A minibinder against an ASCH domain-containing protein from Bacteroidota

The starting design was an 86-residue minibinder that laid its first two helices against an ASCH domain-containing protein from Bacteroidota. All structures and binding effects here were computed, and none has been tested by experiment.

Target: MPKPLLHLNLKRKWFDMIRSGEKKEEYREIKPYWNRIFGQANILINGRYYHPTDVIICFANGYRKDRPEMLFECTGMKVSKGLPEWGAEPGKQYYVFSLGEEIQLPEAVECEMDDLPF

Starting design: SIEEKYKEEFIMDLEFVLDILDMADEETISDVLEKKNKMKKHVEEYVEKGKPKNKKKVLELFEDIKKAKNLEELKKAFEKLLKEVQ

This is the structural model for those sequences.
Amino acid sequence: MPKPLLHLNLKRKWFDMIRSGEKKEEYREIKPYWNRIFGQANILINGRYYHPTDVIICFANGYRKDRPEMLFECTGMKVSKGLPEWGAEPGKQYYVFSLGEEIQLPEAVECEMDDLPF
Amino acid sequence: SIEEKYKEEFIMDLEFVLDILDMADEETISDVLEKKNKMKKHVEEYVEKGKPKNKKKVLELFEDIKKAKNLEELKKAFEKLLKEVQ
């Protein structure tokens, strides 16, 4: 069965750094929205919980239909501080996603994005 | 309580929108502006089922969101709404 996608949006700077392999982590703030999805040390996607290593992260820059996207393995998720050179505020804790290799698929794998409040 | 549940859900929605606005740039702002009016359903649900202390103020702040013309105005409008709901 295919792994579900976790969709995360990024500003261009961080998108490019992940694509190049320079940035090896991504961060989400500890806030009510993210706590609902990540707060049980699992990832909630379409009403089902997945271990972090059982999802593929789909990074996007923007919300246009033709937006740039790229797929990465997720090798883990934890609560810790991030690296300021990769966009974290010093001393602040985040949901920290560890990234593996970029995934190149022979065909496009389409998943609907989760319903957003906007 | 049920009312508190709807309030918490709405707070989560507002914080997510503010995170999205923090990620917006010149390439993506038009997408964000197009989506802001989808919040109408969420505001109405909160007003009906979350029973805010000041229903009129919540609706007034949502009108400011609908009127916002740029990222700065939109961020300020959503921040004001979040403060009112909290």
């Amino acid at each position: 069965m295919p792994k579900p996608l976790l969709h995360l949006n990024l500003k261009r700077k961080w998108f490019d750094m992940i694509r190049s392999g320079e940035k090896k982590e991504e961060y989400r703030e500890i806030k009510p929205y993210w706590n609902r999805i990540f707060g049980q040390a699992n990832i909630l996607i379409n009403g089902r919980y997945y271990h972090p290593t059982d999802v593929i992260i789909c990074f996007a820059n923007g919300y246009r239909k033709d937006r740039p996207e790229m797929l990465f393995e997720c090798t883990g998720m934890k609560v810790s501080k991030g690296l300021p050179e990769w966009g974290a505020e010093p001393g602040k804790q985040y949901y920290v996603f560890s990234l593996g290799e970029e995934i190149q698929l022979p065909e496009a794998v389409e998943c609907e994005m989760d319903d957003l409040p906007f | 309580s049920i009312e508190e549940k709807y309030k918490e859900e709405f707070i989560m929605d507002l914080e997510f929108v503010l995170d999205i606005l923090d990620m917006a740039d010149e390439e993506t702002i038009s997408d964000v502006l197009e989506k802001k009016n989808k919040m109408k359903k969420h505001v109405e649900e909160y007003v009906e089922k979350g029973k805010p202390k000041n229903k009129k103020k919540v609706l007034e702040l949502f009108e400011d969101i609908k009127k916002a013309k740029n990222l700065e105005e939109l961020k300020k409008a959503f921040e004001k709404l979040l403060k009112e709901v909290q």

The binder's first helix ran along the target's helical Pro32, Tyr33 and Trp34, and Glu27 in the binder's following loop paired with target Arg12. The second helix met the target loop from Gly62 to Arg64. Both helices touched the target's hydrophobic tail, which ends in Leu116, Pro117 and Phe118. Each round made substitutions in the working design, the best binder up to that point.

In round 1, modeling suggested that with D25Q and M39I the binder lost affinity. Binder Asp25 had only grazed target Arg12, while Met39, in the second helix, had rested on target Pro117 and Phe118. Branched isoleucine may fit that tail less well, but the variant could not be placed reliably, and both substitutions were dropped.

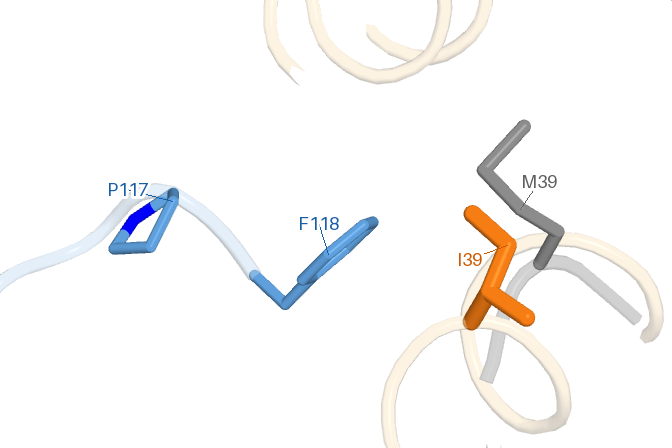
M39I near target Pro117 and Phe118, with the old side chain gray, the new one orange and target residues blue. The close-ups each come from a single predicted structure, whose polar contacts are dashed; the text goes by what most predictions agree on, which may be fewer bonds.

In the D13A and I20N variant of round 2, the predicted interaction was weakened, and its placement was uncertain. In the binder's first helix, Asp13 had touched target Pro117, and Ile20 had lain against target Tyr63 and Phe118. A polar amide is a poor substitute between aromatic rings, though its effect was not isolated.

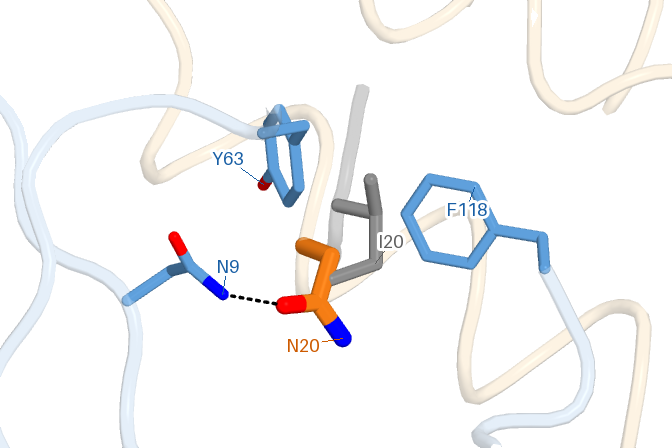
I20N with target Asn9, Tyr63 and Phe118.

The models for round 3 suggested that D13S with E27D loosened binding. Binder Glu27 had formed a salt bridge with target Arg12, which the shorter aspartate might struggle to reach. With no dependable complex and position 13 also changed, that remained conjecture.

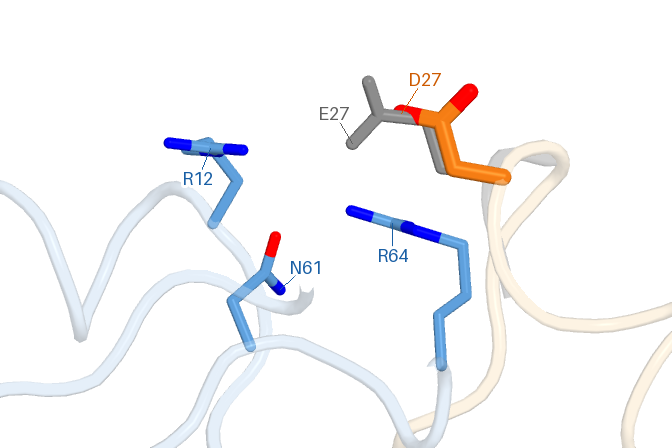
E27D, overlaid on the earlier design's pose, with target Arg12, Asn61 and Arg64.

Round 4 examined D19N, and the predicted result was parity with the working design. Binder Asp19, in the first helix, had paired with target Lys31 and hydrogen-bonded to target Trp34, but sat near the like charge of target Glu29. Asparagine hydrogen-bonded to that lysine and touched target Tyr33, while binder Glu15 and Asp22 gained salt bridges to target Arg36 and Lys31. Gains and losses apparently balanced, and the starting design stayed.

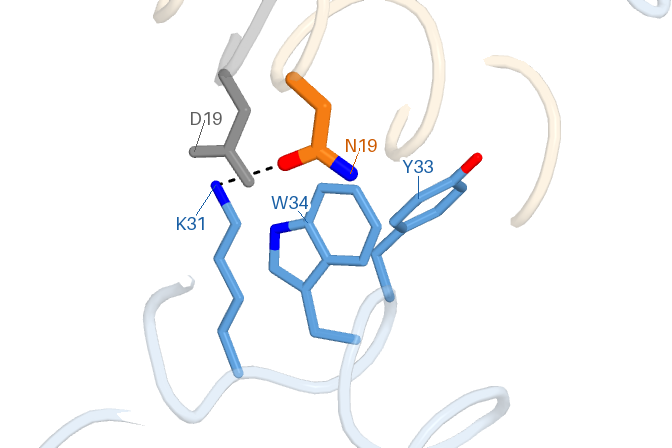
D19N with target Lys31, Tyr33 and Trp34.

With D13V and M39G in round 5, modeling indicated a loss of affinity and gave no trustworthy placement. Both original residues had touched target Pro117. Glycine offers the tail no side chain and tends to destabilize helices, a plausible but unseparated cause.

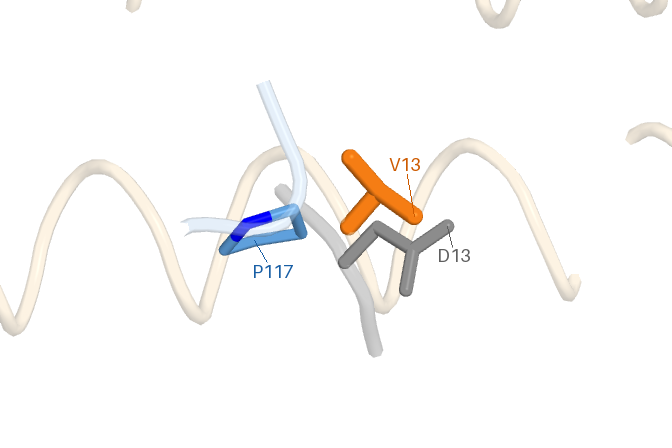
D13V beside target Pro117.

In round 6, the M12N and M23Y variant had a weaker predicted interaction. At opposite ends of the binder's interface along the first helix, Met12 had covered target Pro32, Tyr33 and Arg36, and Met23 had met target Asn9 on a strand. Lost nonpolar surface or a crowding ring could have mattered, but the complex was too uncertain to tell.

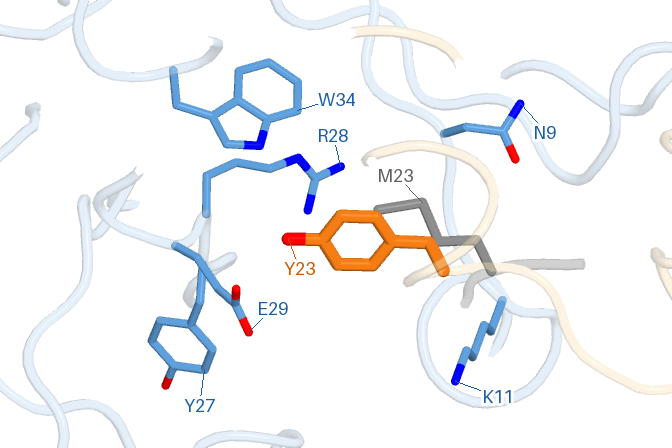
M23Y with target Asn9, Lys11, Arg28 and Trp34.

Round 7 tried H42Y alone, and the models pointed to looser binding. Binder His42, in the second helix, had leaned on target Pro117 and hydrogen-bonded to its backbone. Tyrosine probably could not reproduce that geometry, although no reliable structure emerged to show it.

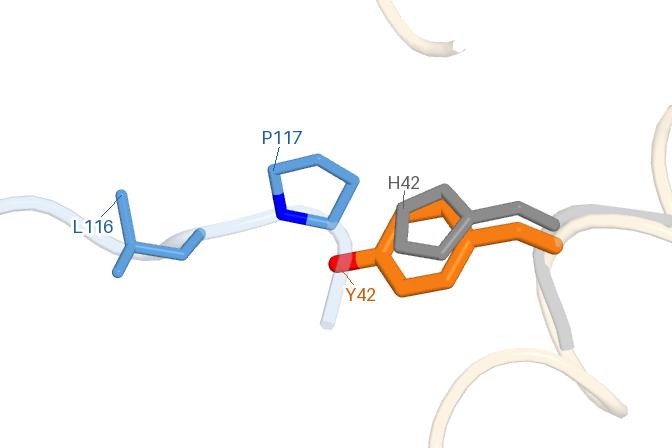
H42Y, overlaid on the earlier design's pose, with target Leu116 and Pro117.

For M39F with H42K in round 8, the computed result was a loss relative to the working design. A rigid ring and a flexible cation replaced two residues that had met the target's tail, and the binder's position became unclear. Either could have spoiled the fit, and the starting design was kept.

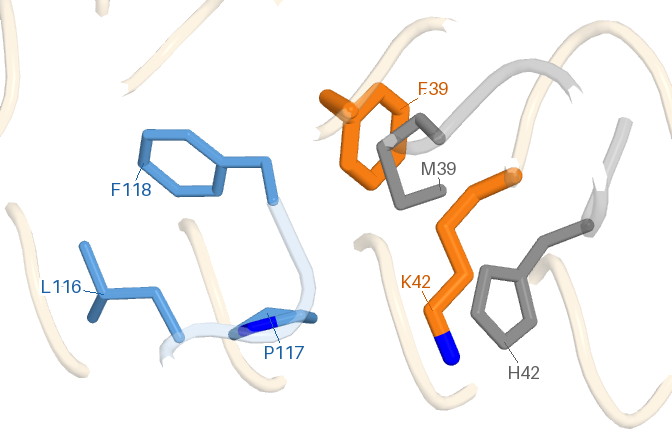
M39F and H42K with target Leu116, Pro117 and Phe118.

In round 9, modeling suggested that with D19V and M23N the binder gained a great deal of affinity. Binder Val19 gave up aspartate's polar contacts, escaped the repulsion from target Glu29 and nestled against target Tyr33 and Trp34. Binder Asn23 kept the contact with target Asn9 and added a hydrogen bond to target Arg28. The salt bridges seen with D19N reappeared, but they had brought no net gain then. The new nonpolar contact, the hydrogen bond or both therefore seemed likelier causes. This variant became the working design.

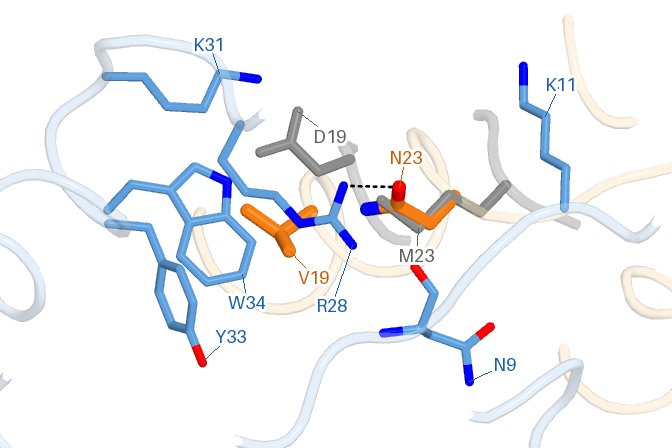
D19V and M23N with target Asn9, Arg28, Tyr33 and Trp34.

In the K35M variant of round 10, the modeled interaction was weakened. Methionine in the binder's second helix touched target Phe118 as lysine had, and binder His42 also reached that ring. The contacts did not explain the loss, and the substitution was set aside.

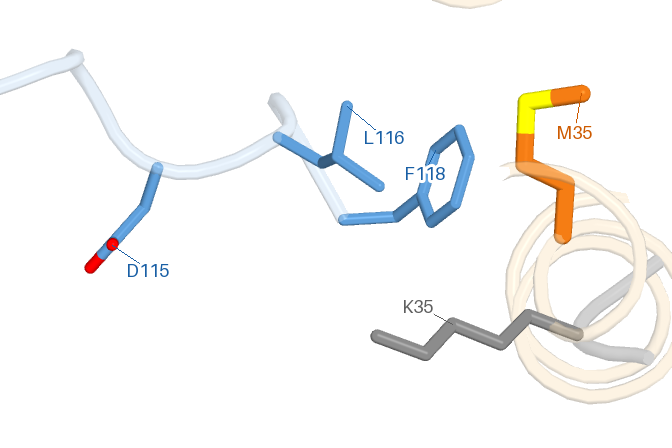
K35M with target Asp115, Leu116 and Phe118.

The complex modeled in round 11 suggested that E27K with K35R loosened binding. Binder Arg35 added contact with target Leu116 and a hydrogen bond to the backbone of target Phe118. Binder Lys27, however, replaced the salt bridge to target Arg12 with two neighboring positive charges, which plausibly outweighed those additions.

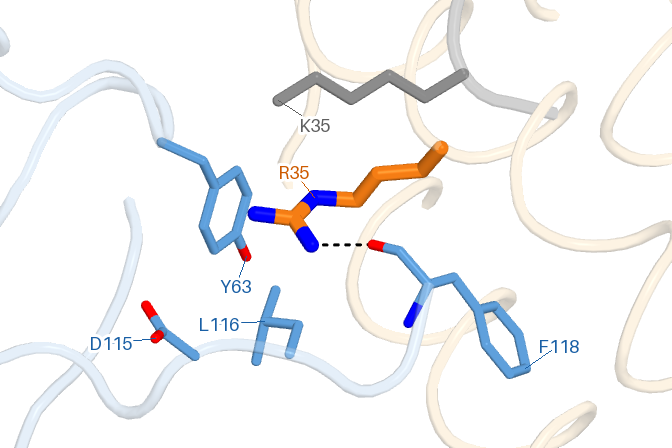
K35R with target Tyr63, Asp115, Leu116 and Phe118.

Round 12 combined F16K with K35M, and the prediction was a gain over the working design. Like the phenylalanine before it, binder Lys16 lay against target Tyr33 and Pro117, and it also hydrogen-bonded to the backbone of target Asp115. Lysine suits such a site because its hydrocarbon stem ends in a polar group. Binder Met35 now touched target Leu116 as well as Phe118. Since K35M alone had fared worse, the gain seemed to require Lys16, by itself or in partnership. Both were carried forward.

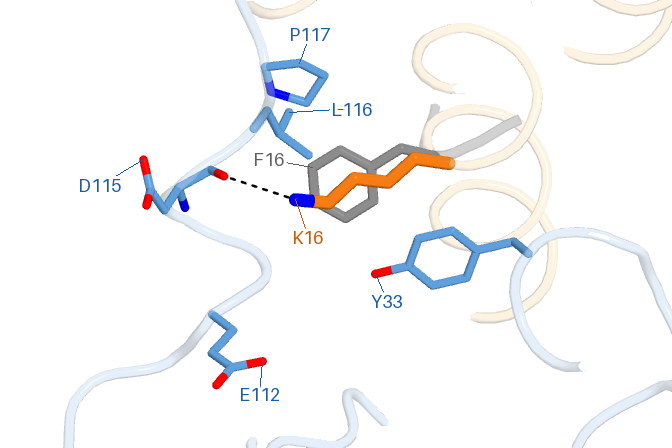
F16K with target Tyr33, Asp115, Leu116 and Pro117.

With A24Q in round 13, modeling suggested that the binder gained affinity. Ala24, in the binder's loop, had scarcely reached target Lys11. The longer glutamine hydrogen-bonded to target Asn9 and rested against target Tyr63, while binder Asn23 and Glu34 picked up contacts with target Asn9 and Leu116, respectively. Glutamine appeared to fill an underused site, and it joined the working design.

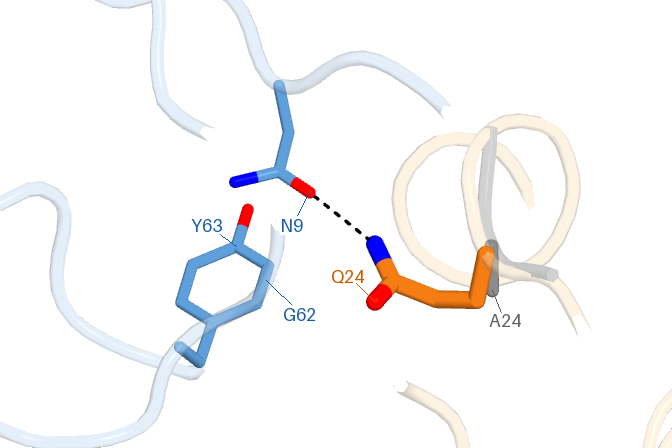
A24Q with target Asn9, Gly62 and Tyr63.

In round 14, the F10M and D25M variant had a much weaker predicted interaction and could not be positioned with confidence. Binder Phe10 had made no consistent target contact, whereas binder Asp25 now lay against target Lys11. Removing an acid near that lysine, or disturbing the binder's own fold at position 10, might have been responsible.

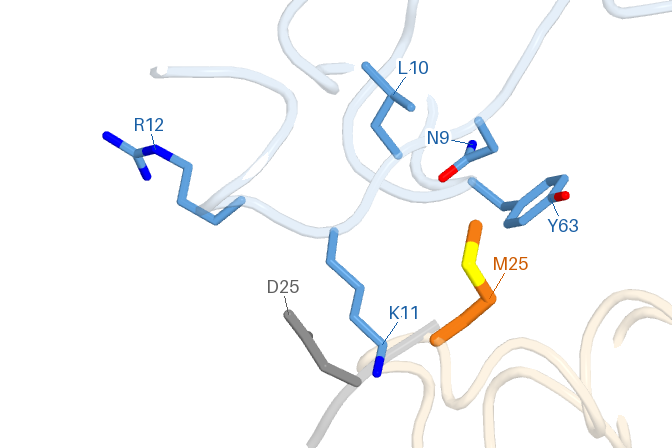
D25M with target Asn9, Lys11, Arg12 and Tyr63.

The round 15 model suggested that D13M left binding about unchanged. Methionine touched target Phe118, as aspartate had. Binder Asp31 gained a salt bridge to target Arg64, while binder Asp25 and Glu34 lost their contacts. Position 13 apparently did not need its charge, but the working design stayed as it was.

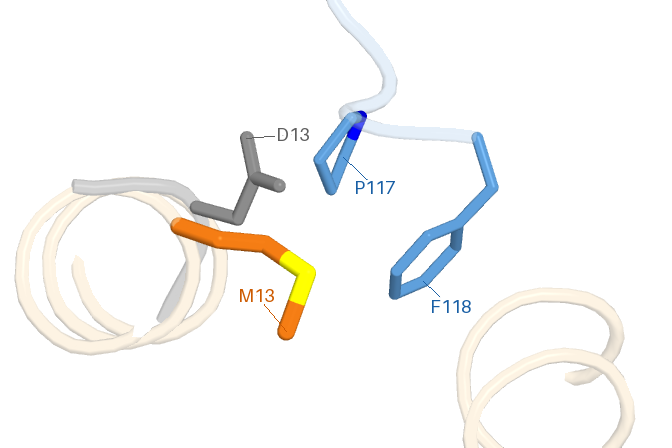
D13M with target Pro117 and Phe118.

Round 16 examined I20L with V32I, and the predicted result was a loss. Binder Leu20 kept target Tyr63 and Leu116 but no longer reached Pro117. Binder Val32 had touched the same tyrosine and leucine, whereas isoleucine made no lasting target contact. The hydrogen bond from binder Gln24 also disappeared, as did binder Thr28's contacts with target Asn61 and Gly62. Side-chain shape seemed to matter here beyond hydrophobicity, and the pair was rejected.

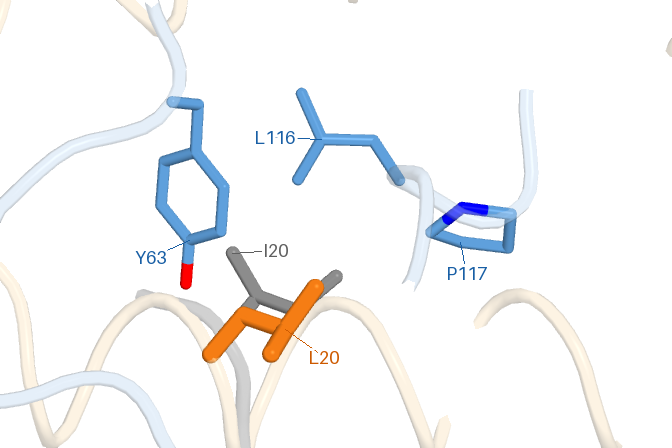
I20L with target Tyr63, Leu116 and Pro117.

In round 17, modeling suggested that E15I cost the binder a great deal of affinity. Binder Glu15 had touched target Pro32 and formed a salt bridge with target Arg36, whereas isoleucine met only target Tyr33. Farther away, binder Asn23 lost its hydrogen bond and binder Thr28 its loop contacts, suggesting that the glutamate helped hold the whole binder in position.

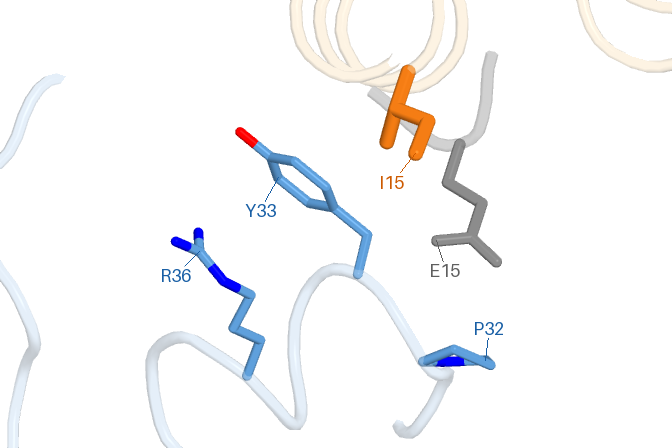
E15I with target Pro32, Tyr33 and Arg36.

In the D13Y and E34V variant of round 18, the predicted interaction was roughly preserved. Binder Tyr13 still met target Phe118, and position 34 in the second helix switched from target Leu116 to that ring. Binder Ile20 and Val32 also gained the ring, while binder Met39 lost it. Contacts seemed mainly to be redistributed, and neither substitution was kept.

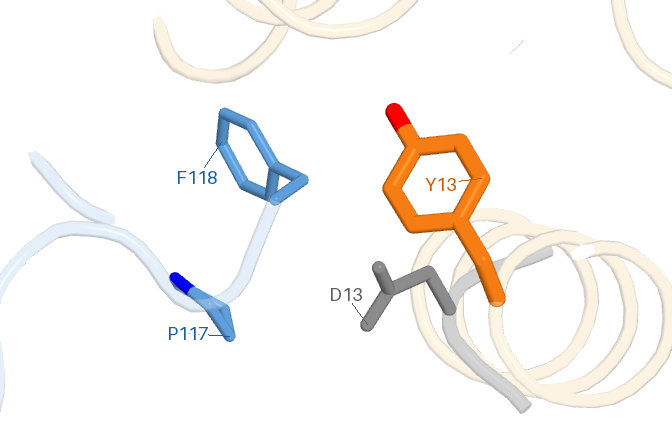
D13Y with target Pro117 and Phe118.

The models for round 19 suggested that N23R with E27I loosened binding greatly, leaving no credible placement. Binder Asn23 had hydrogen-bonded to target Arg28, and binder Glu27 had paired with target Arg12. Putting a cation near one arginine and removing the other's partner were both plausible causes, and the variant was discarded.

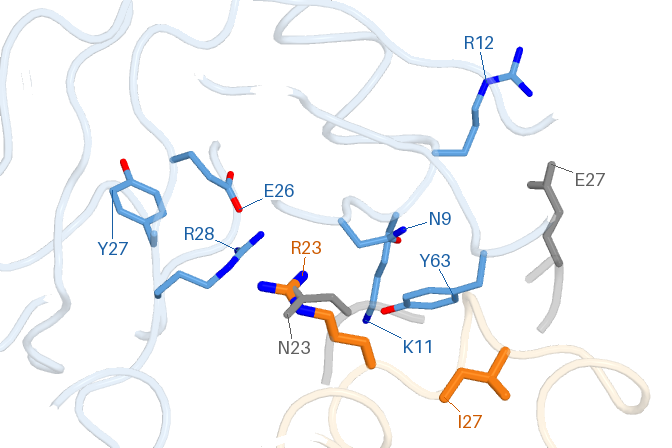
N23R and E27I with target Asn9, Arg12 and Arg28.

The best design overall was the one from round 13, carrying F16K, D19V, N23 in place of Met23 (M23N), A24Q and K35M. Its interface was modeled with confidence, and it was predicted to bind far better than the start.

Final design: SIEEKYKEEFIMDLEKVLVILDNQDEETISDVLEMKNKMKKHVEEYVEKGKPKNKKKVLELFEDIKKAKNLEELKKAFEKLLKEVQ

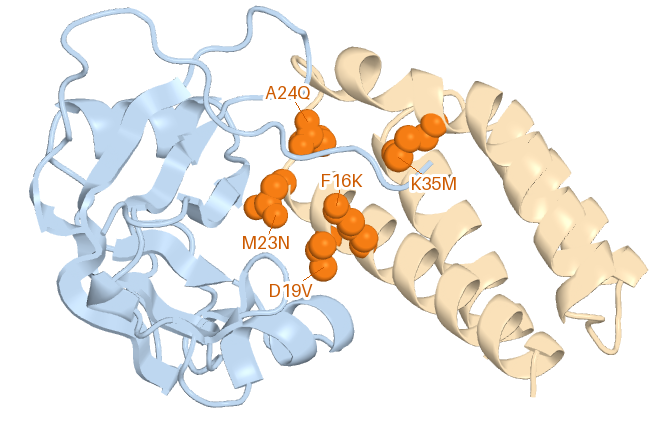
The final complex, with the target pale blue, the binder pale orange and side chains that differ from the start as orange spheres.

For this target, the predictions favored acids at binder positions 15 and 27, facing target Arg36 and Arg12, with binder Asp22 pairing with target Lys31. They favored valine at binder position 19, against target Tyr33 and Trp34, together with asparagine at 23, bonding to target Arg28. They also favored glutamine at binder position 24, reaching target Asn9 and Tyr63, and lysine at 16, reaching the target's tail backbone. Around target Tyr63 and the tail, the preferred binder residues were the nonpolar Ile20, Val32 and Met39, along with His42, and Met35 appeared in an improved design only alongside Lys16. Binder positions 13 and 34 tolerated some variation. The predictions argued against removing the acids that face the target's arginines, placing positive charge beside those arginines, putting tyrosine at binder position 42, or treating similar hydrophobic side chains as interchangeable.